# Side-chain substitutions in a minibinder against an ArsR-type protein

The target was the HTH arsR-type domain-containing protein of Heyndrickxia sporothermodurans.

Target sequence: MQMNKIVEFHKALGDLTRVRIIALLQQGPLHGQAIAGKLGLKPPTITHHMAKLREVGLIRERRDKNTIYFSLNEKILEGSAMAILSVGGIVKSSMKTK

Starting binder: GEEEYIEVVREYWKLLAEANGQTEAADDIGEVYVNLFKKKGYFELLKEKGISKEELVEIMAIMNEKMISVRDAMEEYLN

Structure prediction before any mutation:
């Protein structure tokens, strides 16, 4: 994975709303209005966040008639490190001292 | 049991998120990865292979360092 993609992935996960969208989509595909309703957000806000998630490949879109459904690409979560390599050792050490 | 693995996964990914400056989202990121492990059947696989809590931390570190799946990281750890 290229370094600029790793940075964009971390930026996408640096927002609480986007992480909560990911958590909702772990339960199955949802259309944007459902996501907005579950998170108490307005449609333009959801559109903005979905664009950020799409840029890094975390979501897929499927059009069903007049509705767009979003689904999570879980391979990206597993295959894209959340951490820059230097911080992984810090976390491991913290786990061992506990 | 599985509860011990869940706590390790939750804490690992929470601490990783915090170390990356994602403090507000850290608890939610921990849950995202617990849910991923549950959905993929990884807790069952870890039990089958007799992986300790400490070994699970090492496996997740390999997963992040090499950007590979949990299964591939576990195979590398065991080989």
């Amino acid at each position: 994975m290229q370094m600029n993609k790793i940075v964009e992935f971390h930026k996408a996960l640096g927002d609480l709303t986007r992480v909560r969208i990911i958590a909702l989509l772990q339960q199955g595909p949802l259309h944007g209005q459902a996501i907005a309703g579950k998170l108490g957000l307005k449609p333009p806000t959801i559109t903005h966040h979905m664009a950020k998630l799409r840029e890094v490949g975390l979501i897929r879109e499927r059009r069903d008639k007049n509705t767009i459904y979003f689904s999570l690409n879980e391979k990206i979560l597993e295959g894209s490190a959340m951490a820059i390599l230097s911080v992984g050792g810090i976390v491991k050490s913290s786990m061992k001292t506990k | 049991g599985e509860e011990e693995y869940i706590e390790v996964v939750r804490e690992y990914w929470k601490l990783l998120a915090e170390a990356n400056g994602q403090t507000e989202a850290a608890d939610d990121i921990g849950e995202v990865y617990v849910n991923l492990f549950k959905k993929k059947g990884y807790f069952e696989l870890l039990k089958e292979k007799g992986i300790s809590k400490e070994e699970l931390v090492e496996i997740m570190a390999i997963m992040n360092e090499k950007m590979i799946s949990v299964r591939d990281a576990m195979e590398e750890y065991l080989n």

All structures and binding changes described here were computed, not measured in the laboratory.

## 1. Binder positions 12 and 29

Valine replaced Tyr12, which lay against target Val91, and lysine replaced Ile29, which touched target Val19 and Met82. Predicted affinity fell below that of the starting design, the first baseline. No reliable pose emerged, perhaps because one nonpolar contact shrank while another acquired a charge.

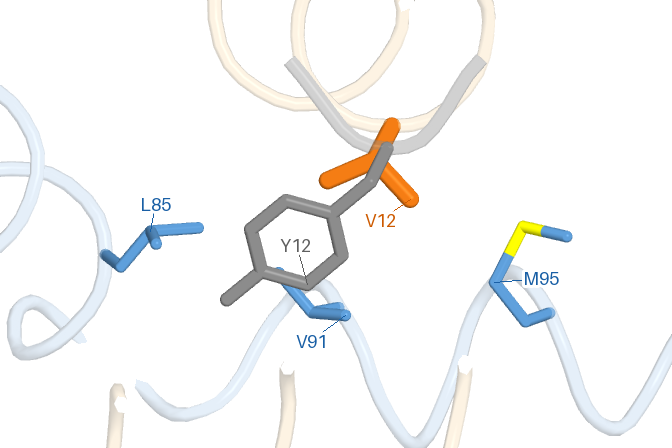
Valine (orange) in place of binder Tyr12 (gray), with target Leu85, Val91 and Met95 (blue). These views use one predicted model apiece and draw its polar contacts as dashes; the discussion ignores those that don't recur across predictions.

## 2. Binder positions 17 and 70

Leucine replaced Ala17, which grazed target Met82, and isoleucine replaced Val70, whose backbone hydrogen-bonded to target Glu78. The binder was predicted to bind with about unchanged strength, and the baseline stood. The new residues only brushed target Leu13 and Glu78, respectively, and gains elsewhere apparently offset losses.

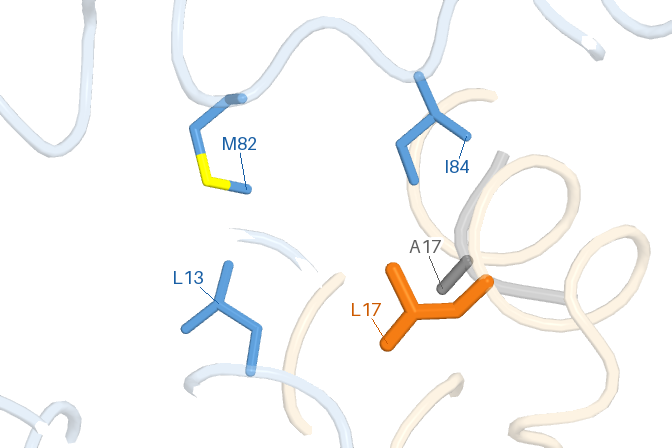
Leucine in place of Ala17, with target Leu13, Met82 and Ile84.

## 3. Binder positions 29 and 36

Leucine replaced Ile29, beside target Val19 and Met82, and phenylalanine replaced Leu36, which rested on target Glu74 and Glu78. Modelled binding went down, and the placement became uncertain. Both positions stayed hydrophobic, suggesting that shape mattered at one or both.

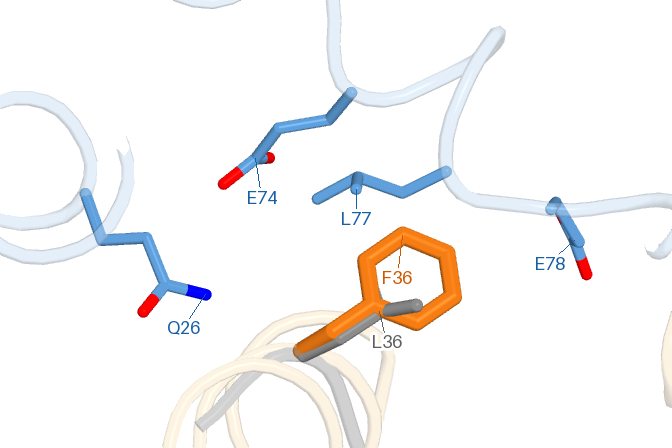
Phenylalanine in place of Leu36, with target Gln26, Glu74, Leu77 and Glu78.

## 4. Binder positions 24 and 39

Alanine replaced Glu24, at the fringe of target Leu16, and phenylalanine replaced Lys39, which formed a salt bridge with target Glu74. By the model's reckoning, this was a weaker binder than the baseline. It lacked a dependable pose, possibly because a neutral ring could not supply the charge pairing.

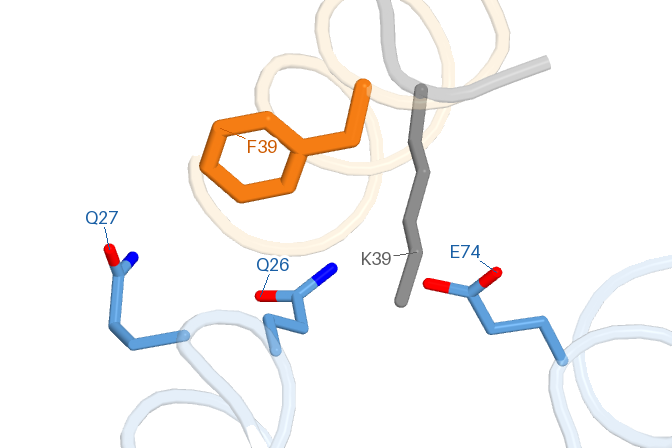
Phenylalanine in place of Lys39, with target Gln26, Gln27 and Glu74.

## 5. Binder positions 15 and 67

Glutamate replaced Leu15, which touched target Val91, and lysine replaced Met67, a loop residue against target Met1 and Ile6. Binding was expected to stay roughly level, so neither was kept. The pose shifted, leaving Glu15 without a steady partner and Lys67 grazing target Ser86. The first helix lost packing on target Val91 and Met95, and the contacts did not explain why this cost so little.

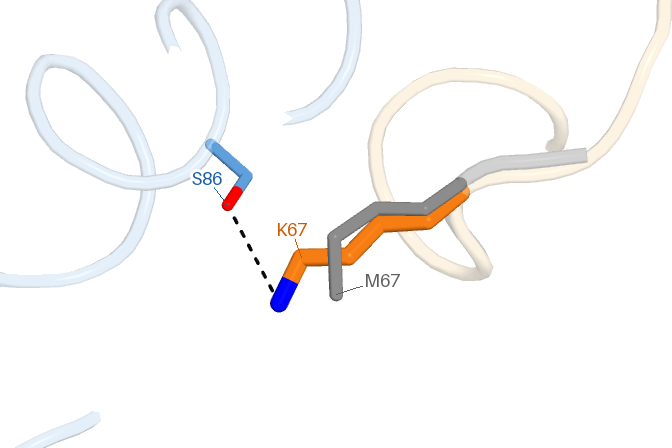
Lysine in place of Met67 near target Ser86, with the old binder laid onto the new pose.

## 6. Binder positions 33 and 68

Arginine replaced Tyr33, which touched target Leu77 and Met82 and hydrogen-bonded to the Leu77 backbone. Glutamine replaced Ile68, a loop residue skimming target Glu78. Against the baseline, the variant showed a predicted loss of affinity. Its position was unresolved, and arginine plausibly suited the nonpolar patch less well than a ring.

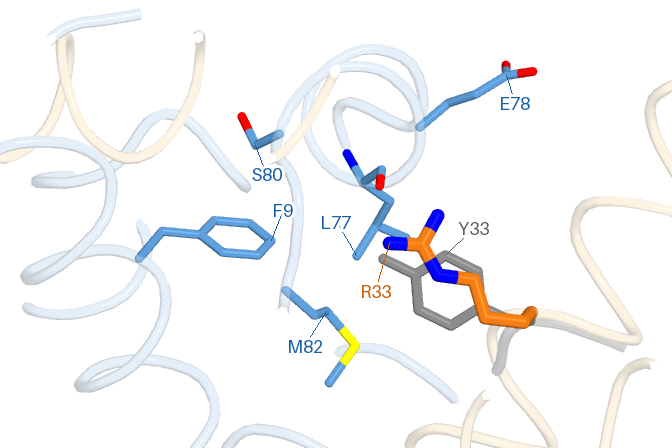
Arginine in place of Tyr33, laid onto the earlier pose, with target Leu77, Glu78 and Met82.

## 7. Binder positions 40 and 57

Tyrosine replaced both Lys40, which just reached target Glu78, and Val57, which lay against target Lys92 and Met95. Predicted affinity fell, and no trustworthy complex was obtained. Either bulky ring may have been difficult to accommodate.

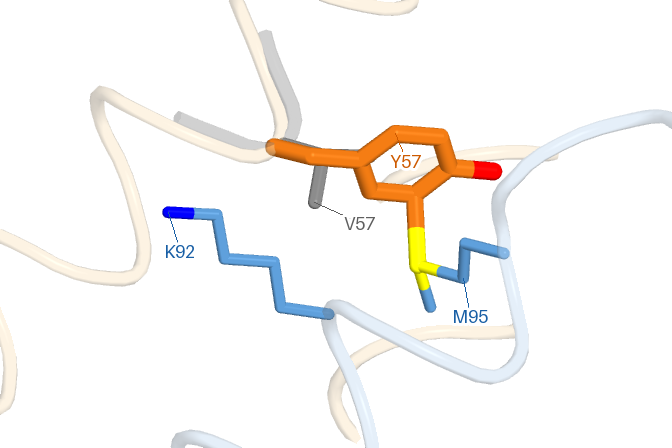
Tyrosine in place of Val57, with target Lys92 and Met95.

## 8. Binder positions 22 and 28

Methionine replaced Gln22, a loop residue that touched target Gly14 and hydrogen-bonded to the backbone of target His10. Glutamate replaced Asp28, which touched target Leu16 and formed a salt bridge with target Arg20. The binder was predicted to bind more strongly and became the baseline.

Met22 settled against target His10, Leu13 and Gly14, and Glu28 against target Val19 and Arg20. Broader nonpolar contact may have outweighed the lost hydrogen bond and salt bridge, though neither substitution was tested alone.

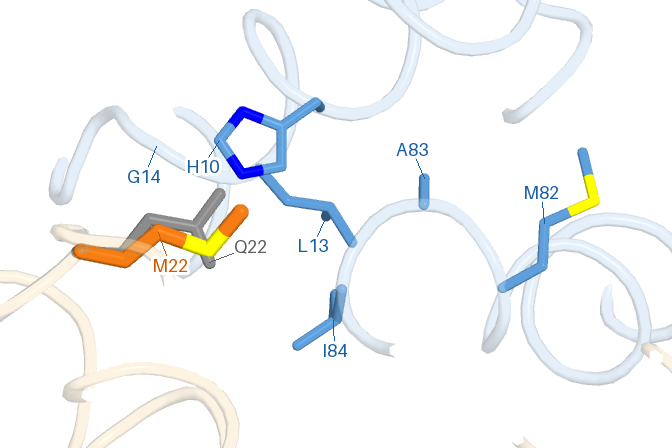
Methionine in place of Gln22, with target His10, Leu13 and Gly14.

## 9. Binder positions 28 and 32

Glutamine replaced Glu28, beside target Val19 and Arg20, and isoleucine replaced Val32, which nestled among target Ile22, Ala23, Gln26 and Leu77. Modelled binding went down. Gln28 traded target Arg20 for Ala23, while Ile32 kept a backbone hydrogen bond to target Gln26 but traded Leu77 for Val19. Losing the negative charge near arginine, or overfilling valine's site, could have been responsible.

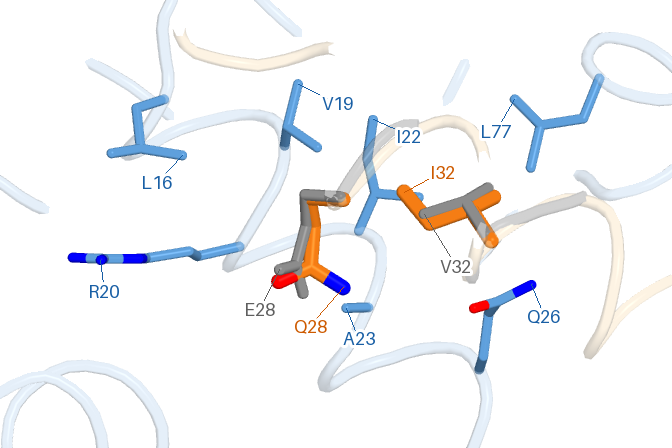
Isoleucine in place of Val32 and glutamine in place of Glu28, with target Val19, Arg20, Ala23, Gln26 and Leu77.

## 10. Binder positions 11 and 36

Lysine replaced both Glu11, which touched target Met95, and Leu36, which rested on target Glu74 and Glu78. The model judged this a far weaker binder and could not place it reliably. Despite the nearby acids, position 36 may have needed leucine's packing more than a positive charge.

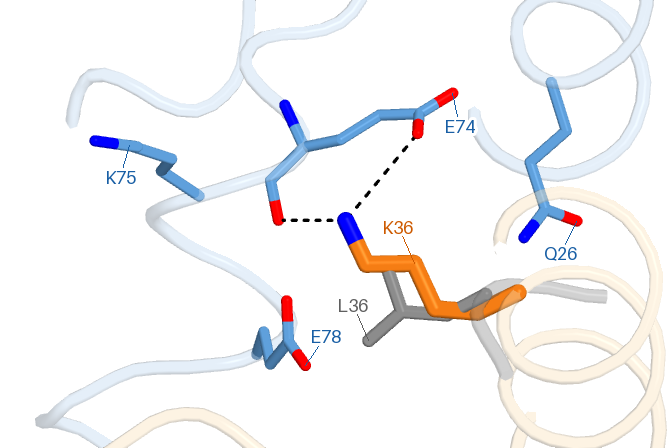
Lysine in place of Leu36, with target Gln26, Glu74, Lys75 and Glu78.

## 11. Binder positions 12 and 70

Phenylalanine replaced Tyr12, now against target Val91 and Met95, and isoleucine replaced Val70, whose backbone bonded to target Glu78. Binding was expected to decrease relative to the baseline. Phe12 retained both neighbors, but Ile70 made no lasting contact. Since isoleucine was tolerated in step 2, the missing tyrosine hydroxyl was a suspect, although it had shown no hydrogen bond to the target.

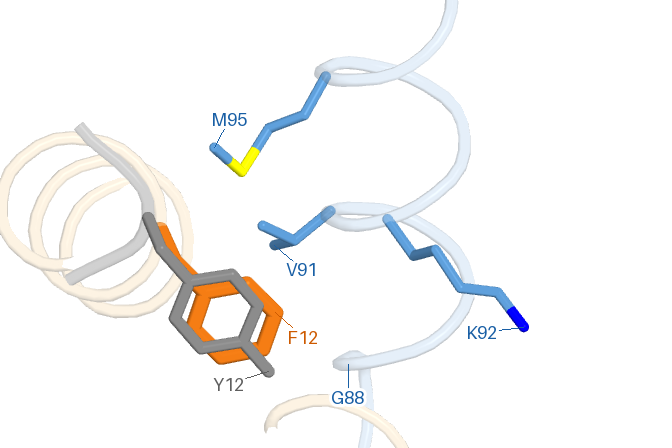
Phenylalanine in place of Tyr12, with target Gly88, Val91, Lys92 and Met95.

## 12. Binder positions 25 and 42

Phenylalanine replaced Ala25, which lightly touched target Leu13, Asp15, Leu16 and Val19. Leucine replaced Tyr42, which packed against and hydrogen-bonded to target Glu78. The variant showed a large predicted loss of affinity, with no credible pose. The ring may have crowded alanine's site, and leucine could not reproduce the hydrogen bond.

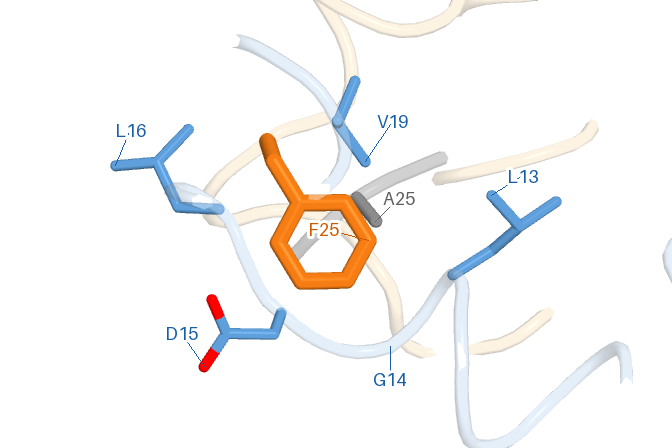
Phenylalanine in place of Ala25, with target Leu13, Asp15, Leu16 and Val19.

## 13. Binder positions 36 and 40

Isoleucine replaced Leu36, against target Glu74 and Glu78, and arginine replaced Lys40, at the edge of target Glu78. Predicted affinity fell sharply, and the binding geometry was undetermined. Both substitutions conserved chemical character, so altered shape, perhaps isoleucine's branching near the helix backbone, was a plausible cause.

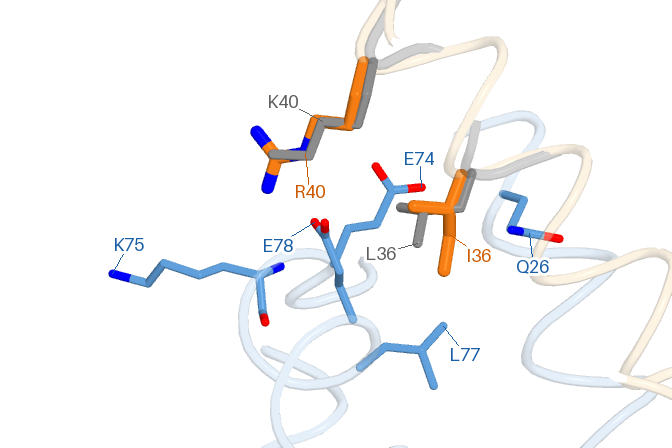
Isoleucine in place of Leu36 and arginine in place of Lys40, with target Glu74, Leu77 and Glu78.

## 14. Binder positions 36 and 58

Glutamine replaced Leu36, against target Glu74 and Glu78, and tyrosine replaced Glu58, which formed a salt bridge with target Lys92. The binder was predicted to bind much less strongly and found no convincing pose. Removing leucine's nonpolar surface or the charge pair could each have contributed.

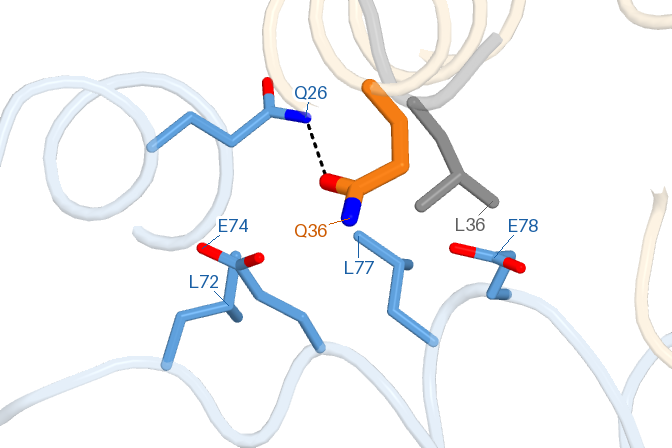
Glutamine in place of Leu36, with target Gln26, Glu74, Leu77 and Glu78.

## 15. Binder positions 39 and 69

Glutamine replaced Lys39, the salt-bridge partner of target Glu74, and asparagine replaced Ser69, a loop residue grazing target Glu78. Modelled binding went down. Gln39 hydrogen-bonded to the backbone of target Gln26, and Asn69 leaned on target Glu78. These contacts apparently did not repay the lost salt bridge, consistent with step 4.

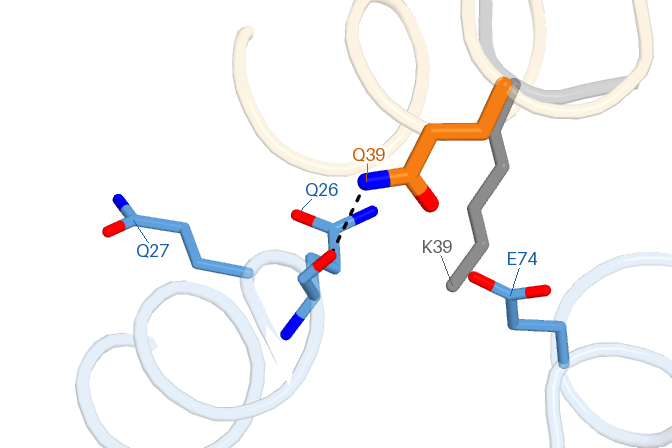
Glutamine in place of Lys39, with target Gln26, Gln27 and Glu74.

## 16. Binder positions 12 and 57

Leucine replaced Tyr12, against target Val91 and Met95, and methionine replaced Val57, against target Lys92 and Met95. By the model's reckoning, the variant was weaker than the baseline. Both new residues touched only Met95, and binder Glu11, Leu15 and Leu16 also lost contacts, suggesting that the first helix had loosened against the target.

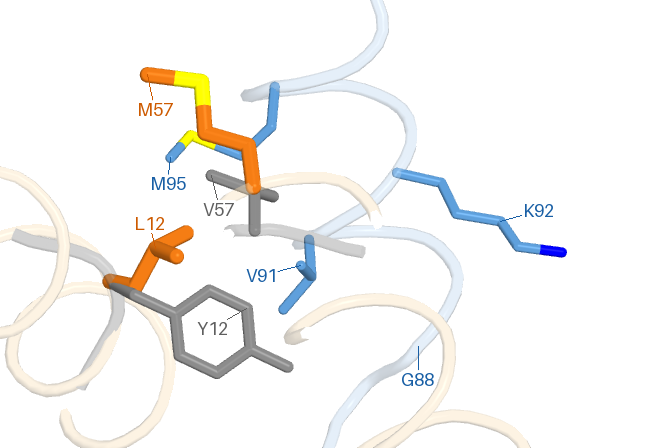
Leucine in place of Tyr12 and methionine in place of Val57, with target Val91, Lys92 and Met95.

## 17. Binder positions 16 and 70

Asparagine replaced Leu16, which lay against target Val87 and Val91, and phenylalanine replaced Val70, whose backbone bonded to target Glu78. Binding was expected to increase, and both substitutions entered the baseline. Asn16 only brushed target Met82, Val87 and Val91, Phe70 kept the backbone bond, and binder Ala19 gained contact with target Val87. These modest changes did not clearly explain the gain.

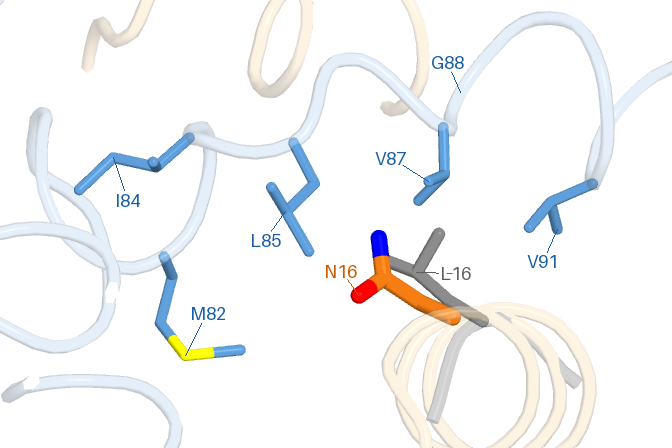
Asparagine in place of Leu16, with target Met82, Val87 and Val91.

## 18. Binder positions 12 and 36

Phenylalanine replaced both Tyr12, beside target Val91 and Met95, and Leu36, beside target Glu74 and Glu78. The variant showed a predicted loss of affinity. Both rings kept these neighbors, and Phe36 added target Leu77. However, binder Met22 lost contact with target Gly14, and binder Tyr42 lost its packing on target Glu78, so extra bulk may have disturbed the fit.

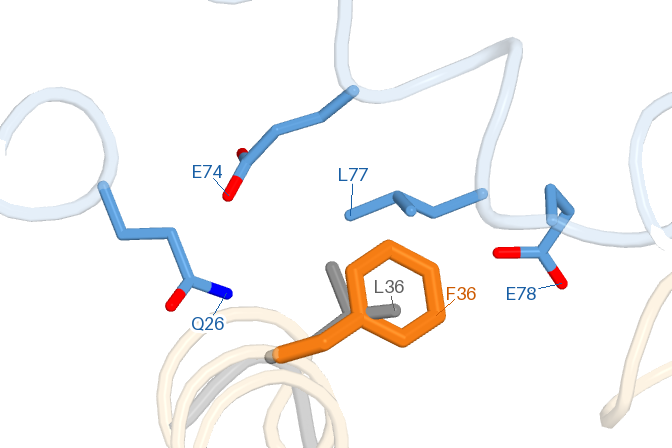
Phenylalanine in place of Leu36, with target Gln26, Glu74, Leu77 and Glu78.

## 19. Binder positions 13 and 15

Phenylalanine replaced Trp13, which touched target Met82, and glutamate replaced Leu15, which touched target Val91 and Met95. Predicted affinity rose greatly, and both substitutions were kept.

The pose shifted. Phe13 contacted target Met82 and Leu85, and Glu15 hydrogen-bonded to target Ser94. Binder Tyr12 left target Val91 and hydrogen-bonded to target Ser86, while binder Tyr33 reached target Leu85. The smaller ring may have allowed closer packing. Glu15 had brought no net gain in step 5, so any benefit probably depended on its surroundings.

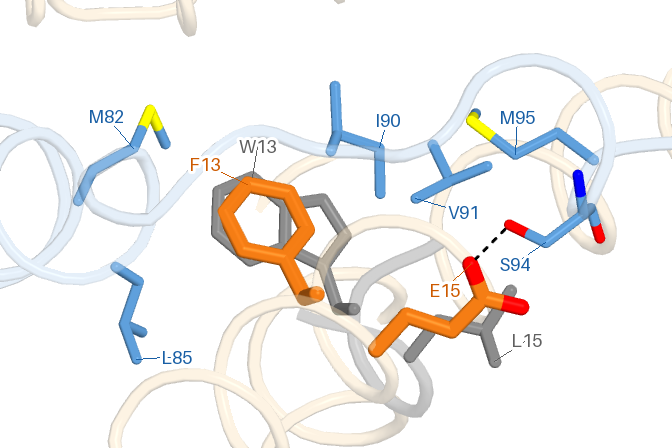
Glutamate in place of Leu15 and phenylalanine in place of Trp13, with target Met82, Leu85 and Ser94.

## What the predictions favored

The best design, predicted to bind far better than the start and with a confidently modelled interface, carried Phe13, Glu15, Asn16, Met22, Glu28 and Phe70.

Final binder: GEEEYIEVVREYFKENAEANGMTEAADEIGEVYVNLFKKKGYFELLKEKGISKEELVEIMAIMNEKMISFRDAMEEYLN

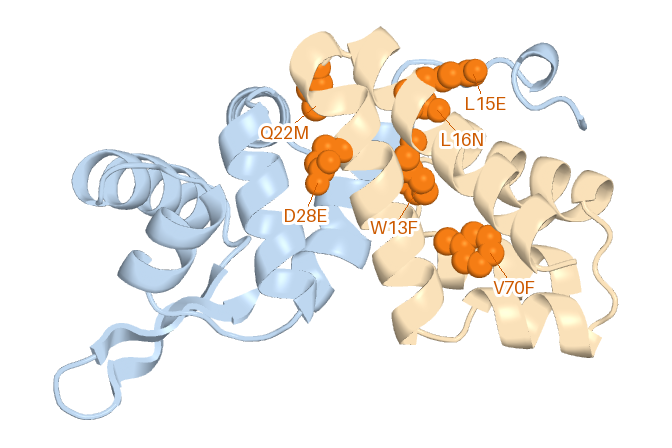
The final complex, with the target in pale blue, the binder in pale orange and the substituted side chains as orange spheres.

Because substitutions came in pairs, individual preferences remained inferences. The predictions favored hydrophobic coverage of target Met82 and Leu85, supplied by binder Phe13 and Tyr33, with Phe70 on the former and Met22 and Asn16 on the latter. Met22 also covered target His10, Leu13 and Gly14. Along the binder's second helix, they favored small Ala25, aliphatic Ile29 and acidic Glu28 around target Val19 and Arg20, and compact Val32 and Leu36 against target Leu77.

Polar groups completed the fit. Binder Lys39 paired with target Glu74, while binder Lys40, Arg71 and Tyr42 engaged target Glu78. Binder Tyr12 and Glu15 hydrogen-bonded to target Ser86 and Ser94, respectively.

Every variant that replaced Tyr12, Ile29, Leu36, Lys39 or Val57 was predicted to bind less well, even when the replacement was conservative. The predictions thus favored keeping those residues and avoiding charge on nonpolar patches, bulk at position 25, and the loss of partners for the target's two glutamates.